The target is large ribosomal subunit protein bL17c: MRHGNGLRKLNRTSEHRQAMLRNMMNSLITHEAIKTTLPKAKELRRVVEPMITLAKQSTVANRRLAFARLRDQDSVKKLFDELGPRYKTRPGGYTRILKMGFRVGDNAPMAFVELVDRPEPVAAAAVEEKTAS

The starting binder is a nanobody: AVQLQASGGGFVQPGGSLRLSCAASGFTMILNGMGWFRQAPGKEREFVSYIRLRSGTTYYEDSVKGRFTISRDNSKNTVYLQMNSLRAEDTATYYCAAIYDYGGIDVVRIYWGQGTQVTVSS

A model of the two together, with the target as the first chain:
Amino acid sequence: MRHGNGLRKLNRTSEHRQAMLRNMMNSLITHEAIKTTLPKAKELRRVVEPMITLAKQSTVANRRLAFARLRDQDSVKKLFDELGPRYKTRPGGYTRILKMGFRVGDNAPMAFVELVDRPEPVAAAAVEEKTAS
Amino acid sequence: AVQLQASGGGFVQPGGSLRLSCAASGFTMILNGMGWFRQAPGKEREFVSYIRLRSGTTYYEDSVKGRFTISRDNSKNTVYLQMNSLRAEDTATYYCAAIYDYGGIDVVRIYWGQGTQVTVSS
């Protein structure tokens, strides 16, 4: 029995999956937070985090590799100019998946995927200042 | 500047209750919703509860249904999480989140508070 209902070559299913993942990667890089289904969010994390790791070293070779995967010049530019430097000291875990209920109609499990932000310690300092004073 | 101020955490014995609050300030847009997420050490941050601010529709993670209740006070830009029948596995840092949905596309903006610790232990 072949995958899906189709008796299709596995190669065709892989092409659709690659295109979907590429589009989601470009959207996440551009917008830094997107909504999707939970299964797609998990797959997106698996493919986009290596792209961010690649972007930590801005070489011609690495930019060419990123373009081969993303096929979008604006995404590659942002990935290397903004995201690579932003996460340079972080060993991984650049994304967070947030389960967010279910879509009306087909009741698909929904999720938000976001890039993590680093400036959170400021709020903790404000709380400490109040209690110390 | 946008700010989410979470409070109400603490130590409680199993079976006990706590009420978390989160006040939002500095937002110039209409937020889609607000919610609570939690993160135990070594684990990913996970959904607990969410409320759509316009409709009041609520959502809960299965493990907290029947024990936790999310509510809102739009006049104070505040959401609350009433946590009853607390268990050891509820121990985590609880984060308030505010969500803006740009609409028309699959793009969102998520704003985070700093979190408040909830510890359930004897």

The site centres on target strands carrying Ala33 to Lys35, Leu98 to Gly101, Phe112 and Glu114, with His31 on a nearby helix. The binder meets it with its framework and its CDR2 and CDR3 loops. Numbering is sequential along each chain and follows no antibody scheme. Changed residues are always the binder's, and the residues they touch are the target's. Every structure here is modelled, and every binding verdict is a prediction drawn from it, not a measurement.

The first mutant changes aspartate 106 to serine, valine 108 to phenylalanine and isoleucine 110 to arginine, all in CDR3. Asp106 and Val108 form backbone hydrogen bonds with target Lys35 and Ala33, while Val108 and Ile110 rest against Phe112. With these changes in place, predicted binding falls sharply. No reliable pose emerges, but added bulk and charge may fit poorly beside Phe112.

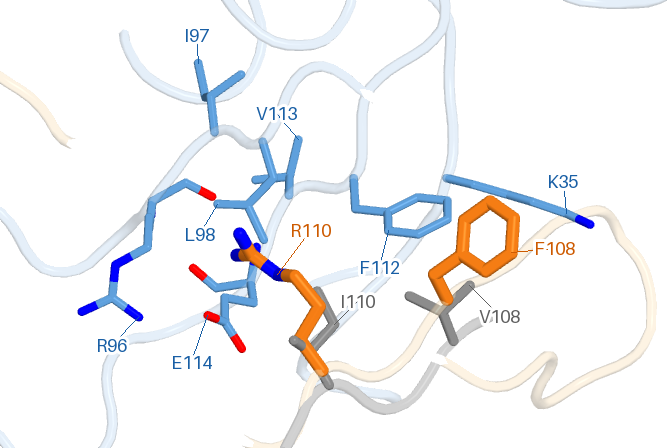
Valine 108 to phenylalanine and isoleucine 110 to arginine near target Lys35 and Phe112, with old side chains gray, new ones orange and target residues blue. These views use one predicted model apiece and draw its polar contacts as dashes; a bond that most other predictions lack is treated as absent in the text.

Again from the start, a mutant changes tyrosine 50 to phenylalanine and tyrosine 59 to tryptophan in CDR2, and valine 107 to tryptophan in CDR3. Tyr50 touches target Met100, Val107 touches His31, and Tyr59 has no steady partner. The prediction is a regression from the best design so far. The pose is uncertain, leaving the cause open.

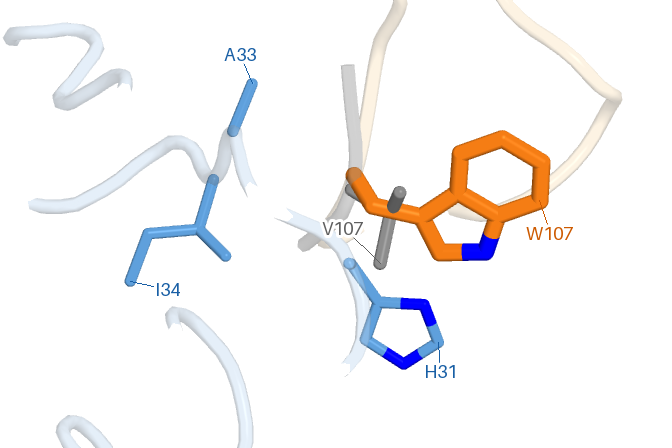
Valine 107 to tryptophan, near target His31, Ala33 and Ile34.

Next come aspartate 101 to leucine and isoleucine 110 to glutamate. In CDR3, Asp101 forms a salt bridge with target Lys35, and Ile110 lies on Phe112. Afterwards, the binder is expected to hold on far more loosely than the start does. No dependable pose results, but removing a charge pair and placing a carboxylate by a nonpolar ring could both be costly.

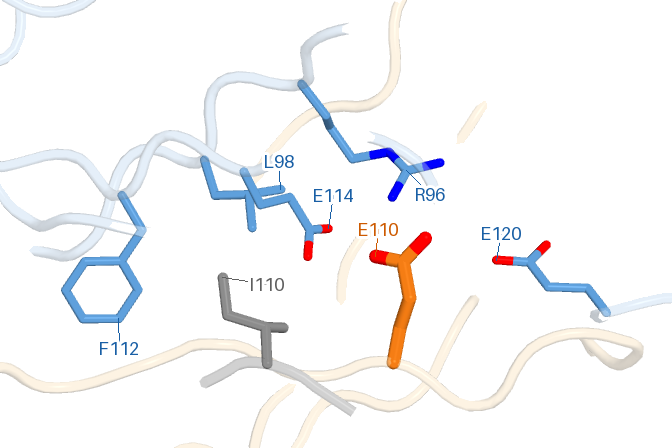
Isoleucine 110 to glutamate, near target Leu98, Phe112 and Glu114.

Another mutant changes tyrosine 50 to threonine and tyrosine 59 to lysine. Of the two rings, only Tyr50 has a steady partner, target Met100. Following these changes, modelled binding is reduced. The geometry is unresolved, though threonine may cover the methionine less well.

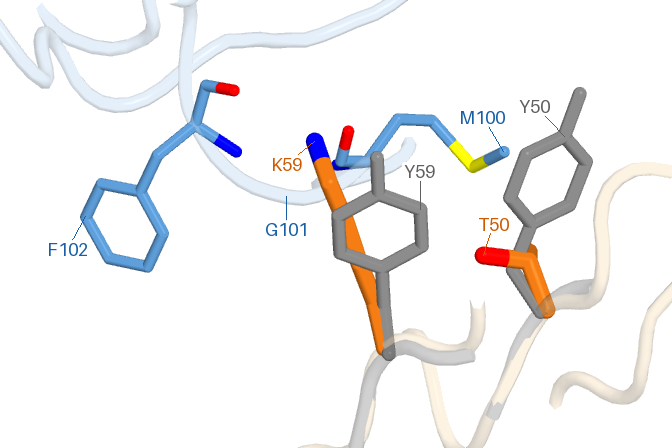
Tyrosine 50 to threonine and tyrosine 59 to lysine, near target Met100, Gly101 and Phe102.

Now tyrosine 50 to isoleucine joins isoleucine 105 to leucine and aspartate 106 to serine. Tyr50 meets target Met100, while in CDR3 Ile105 grazes Lys35 and Asp106 lies against it. With this combination, affinity is predicted to decrease. Without a trustworthy pose the reason is unclear, and the start remains the best design so far.

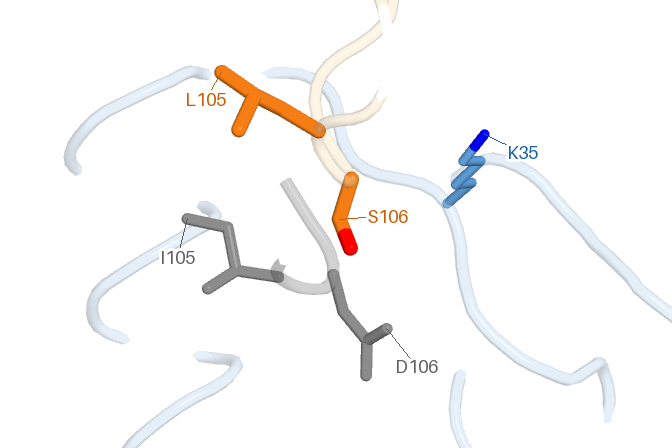
Aspartate 106 to serine and isoleucine 105 to leucine, beside target Lys35.

The next mutant changes isoleucine 99 to phenylalanine, aspartate 101 to glutamate and isoleucine 105 to threonine, all in CDR3. Ile99 touches target Phe112, Asp101 pairs with Lys35, and Ile105 brushes that lysine. With these in place, predicted binding rises sharply.

In a shifted pose, Phe99 reaches target Leu98, Met100 and Phe112. Glu101 keeps the salt bridge and also touches Phe112, Thr105 still only brushes Lys35, and binder Ile110 gains a backbone hydrogen bond to target Arg118. The longer acid may reach the lysine more comfortably, although no change is tested alone. All three carry forward.

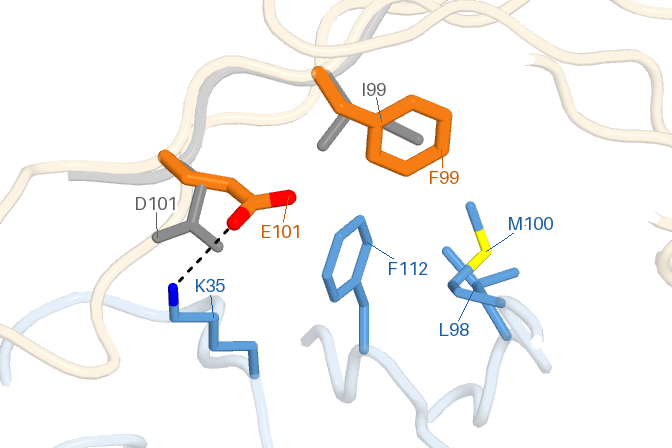
Isoleucine 99 to phenylalanine and aspartate 101 to glutamate, with target Lys35, Leu98, Met100 and Phe112.

On this design come tyrosine 59 to alanine and, in CDR3, tyrosine 100 to aspartate and arginine 109 to leucine. Tyr59 now rests on target Gly101, Tyr100 has no steady partner, and Arg109 sits near the similarly charged Arg118. The computed result is a large regression from the best design so far. No pose is reliable, but any relief of repulsion seems outweighed.

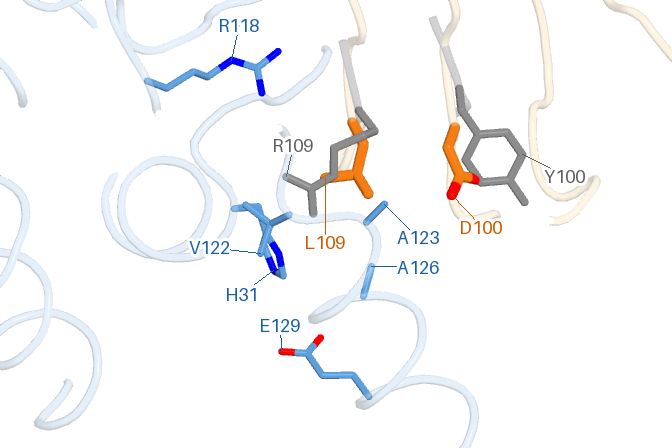
Arginine 109 to leucine and tyrosine 100 to aspartate, with target His31 and Arg118.

Tyrosine 59 to leucine and arginine 109 to phenylalanine revisit the neighbours of target Gly101 and Arg118. After these changes, the binder is predicted to hold on far more loosely than the best design so far. The pose is again unsettled. Tyr59, Arg109 or both may matter, but these mutants cannot separate them.

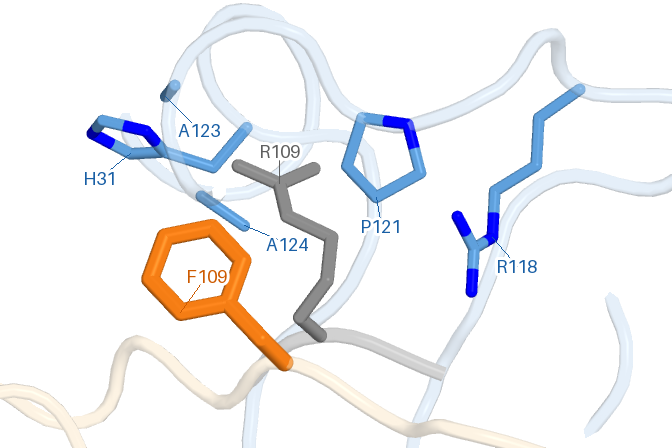
Arginine 109 to phenylalanine, near target His31, Arg118 and Pro121.

A further CDR3 mutant changes aspartate 106 to glutamate, isoleucine 110 to leucine and tyrosine 111 to methionine. Asp106 lies along target Lys35, Ile110 contacts Ala33, Glu114 and Arg118, and Tyr111 has no regular partner. Following these changes, predicted binding is greatly reduced. No firm pose explains why, though the loop may be sensitive to side-chain shape even when charge is preserved.

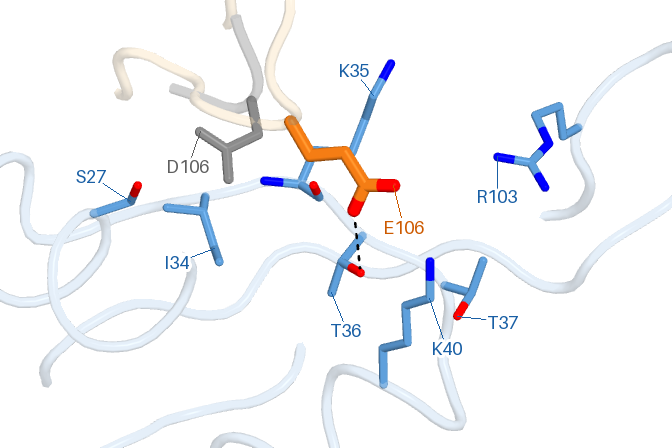
Aspartate 106 to glutamate, near target Ser27, Ile34 and Lys35.

Next are glycine 33 to isoleucine in CDR1 and phenylalanine 99 back to isoleucine. Gly33 makes no lasting contact, whereas Phe99 spans target Leu98, Met100 and Phe112. With this pair, affinity is expected to increase.

The pose shifts, and Ile33 settles against target Met100 and Phe112 while Ile99 keeps only Phe112. Binder Tyr50 gains a hydrogen bond to the Met100 backbone, and Ile110 loses its bond to Arg118. Two branched side chains may cover this nonpolar patch better than one ring. Both changes are kept.

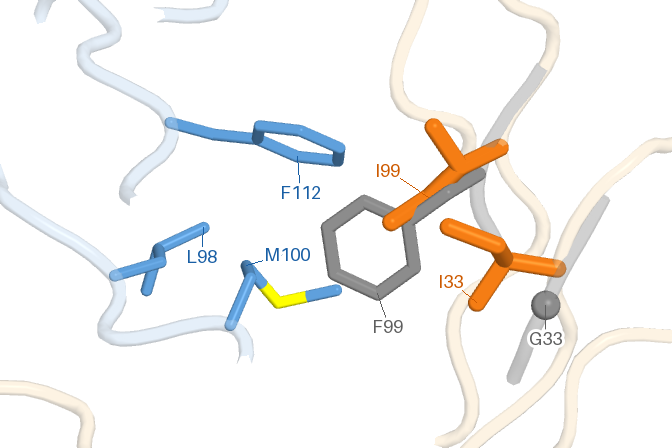
Glycine 33 to isoleucine and phenylalanine 99 to isoleucine, with target Leu98, Met100 and Phe112.

Glutamate 101 to phenylalanine and valine 107 to leucine then replace the partners of target Lys35 and His31. With both in place, modelled binding falls steeply. The binder moves, Leu107 still meets His31, and Phe101 lies against Phe112. The missing salt bridge is the likeliest cause, consistent with the earlier mutant carrying Leu101.

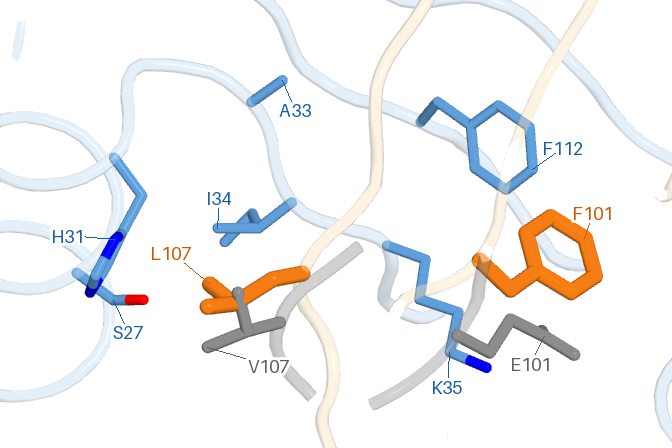
Glutamate 101 to phenylalanine and valine 107 to leucine, with target His31, Lys35 and Phe112.

Another mutant changes isoleucine 33 to proline, aspartate 106 to asparagine and isoleucine 110 to valine. Ile33 covers target Met100 and Phe112, Asp106 meets Lys35, and Ile110 touches Ala33, Phe112 and Glu114. The prediction is a large step back from the best design so far.

In the altered pose, Asn106 retains the backbone bond and adds contact with Ile34, but Pro33 has no steady partner and Val110 only skims the surface. Thinner hydrophobic packing probably contributes.

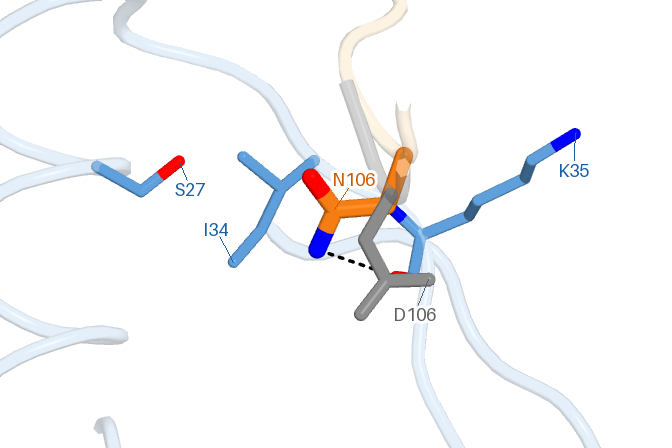
Aspartate 106 to asparagine, with target Ser27, Ile34 and Lys35.

Tyrosine 50 to leucine and aspartate 106 to tyrosine replace residues hydrogen-bonded to the backbone of target Met100 and Lys35. Afterwards, the binder is expected to grip far more loosely than the best design so far.

Leu50 still touches Met100 but has no hydroxyl to bond with it. Tyr106 keeps its backbone bond, touches Ile34 and hydrogen-bonds to Ser27. As the pose shifts, binder Glu44 pairs with target Arg45 and binder Phe47 meets Lys99 and Met100, while binder Ile33 and Trp112 lose packing against Met100 and Glu114, respectively. The new contacts apparently do not repay the losses.

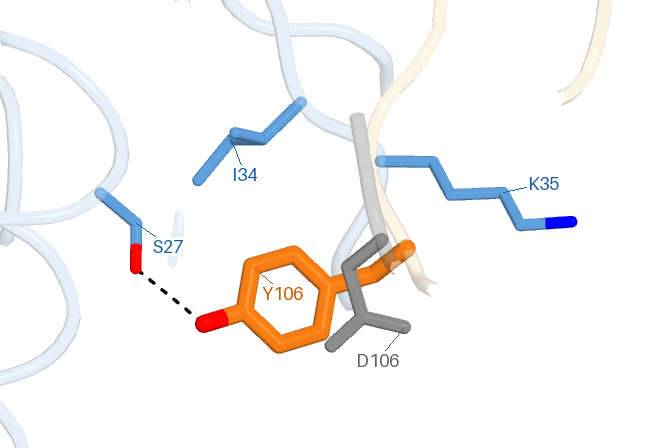
Aspartate 106 to tyrosine, with target Ser27, Ile34 and Lys35.

The next mutant changes glycine 103 to proline and valine 107 to isoleucine in CDR3. Gly103 has no stable contact, and Val107 leans on target His31. Following these changes, predicted binding is enhanced.

Ile107 still meets His31 and Pro103 gains no partner, so the contacts do not explain the result. Proline may stiffen the loop, or isoleucine may fit more snugly. Both carry forward.

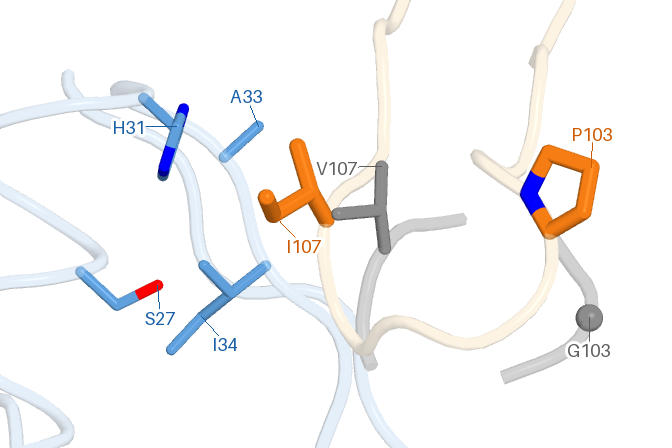
Glycine 103 to proline and valine 107 to isoleucine, with target Ser27, His31 and Ala33.

Now tyrosine 50 to phenylalanine, aspartate 106 to tyrosine and isoleucine 107 to valine alter the partners of target Met100, Lys35 and His31. In this case, affinity is predicted to decrease greatly.

In a shifted pose, Val107 keeps His31 and binder Ile110 gains Ala33. Phe50 touches Met100 without the hydrogen bond, and Tyr106 keeps its backbone bond but lies against Ser27 and Ile34 instead of Lys35. Both Tyr106 mutants also lose the Tyr50 hydroxyl, so either feature could be responsible.

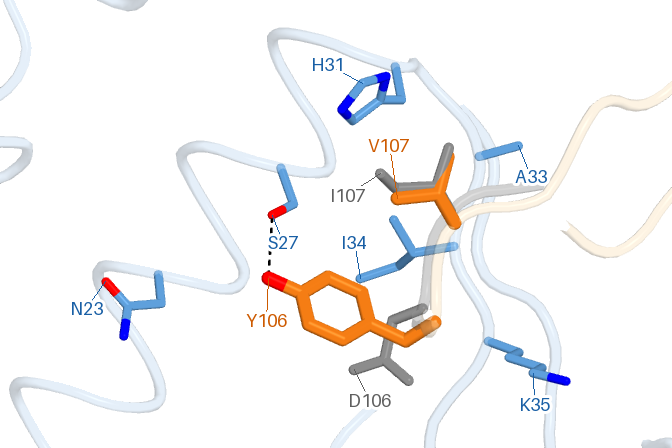
Aspartate 106 to tyrosine and isoleucine 107 to valine, with target Ser27, His31, Ile34 and Lys35.

Another mutant changes glutamate 101 to aspartate, isoleucine 107 to valine and valine 108 to alanine. Glu101 pairs with target Lys35, Ile107 meets His31, and Val108 nestles among Ala33, Ile34, Lys35 and Phe112. With these shorter side chains in place, computed binding falls sharply.

The salt bridge, the His31 contact and the backbone bond to Ala33 survive a shift in pose. However, Ala108 packs against only Ile34 and Phe112, and binder Ile33 and Asp106 lose packing against Phe112 and Lys35, respectively. The fit is probably looser.

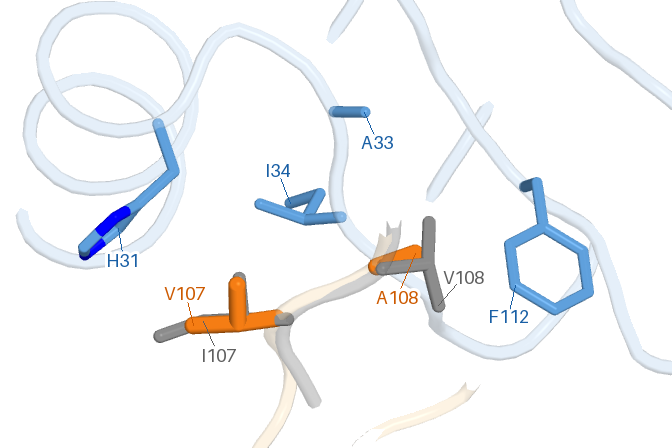
Valine 108 to alanine and isoleucine 107 to valine, with target His31, Ala33, Ile34 and Phe112.

Isoleucine 107 to valine and valine 108 to alanine are then tried with Glu101 retained, trimming the same contacts around target His31, Ala33 to Lys35 and Phe112. The prediction is a regression from the best design so far.

The pose moves and Val107 stays on His31, while Ala108 keeps its backbone bond but packs against Phe112 alone. The loss is smaller than when Asp101 is also present, which suggests that glutamate's extra reach helps.

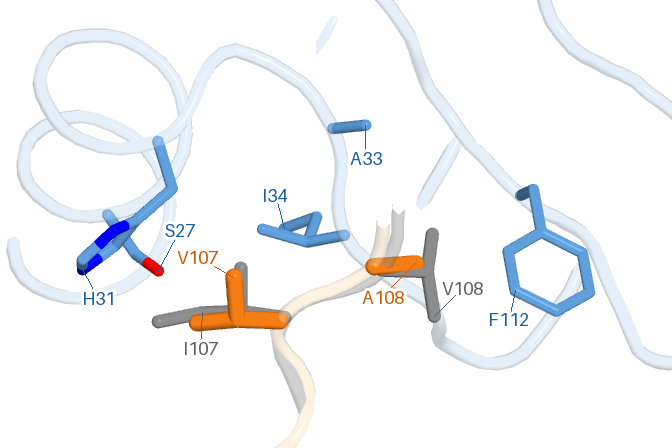
Valine 108 to alanine and isoleucine 107 to valine, with target Ser27, His31, Ala33 and Phe112.

The best design overall differs from the start by Ile33, Glu101, Pro103, Thr105 and Ile107. Its interface is modelled with confidence, and it is predicted to bind far better than the start: AVQLQASGGGFVQPGGSLRLSCAASGFTMILNIMGWFRQAPGKEREFVSYIRLRSGTTYYEDSVKGRFTISRDNSKNTVYLQMNSLRAEDTATYYCAAIYEYPGTDIVRIYWGQGTQVTVSS

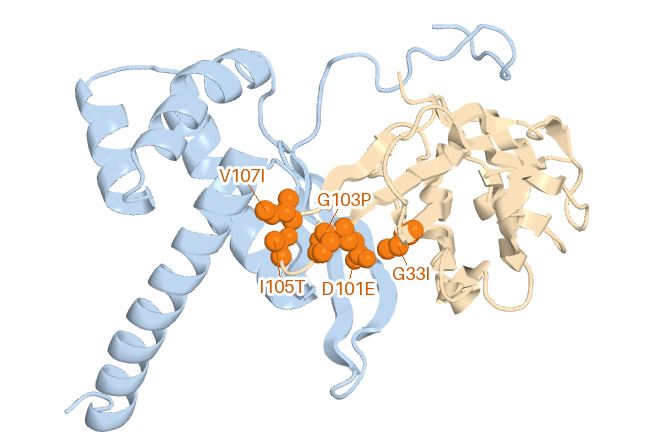
The final complex, with the target pale blue, the binder pale orange and side chains that differ from the start as orange spheres.

The predictions favor a binder that covers target Leu98, Met100 and Phe112 with nonpolar side chains, here Ile33, Phe37, Ile99, Ile110 and Trp112. They favor a CDR3 whose backbone pairs with target Lys35 and Ala33 through Asp106 and Val108, with Glu101 forming a salt bridge to Lys35 and Ile107 against His31. Binder Tyr50 supplies both a ring and a hydroxyl for target Met100, and Pro103 may steady CDR3.

Most of the evidence comes from combined changes, but the predictions disfavor mutants that remove the acid at binder position 101, replace Tyr50 or Asp106, shrink or greatly enlarge Val108, or put a charge at position 110.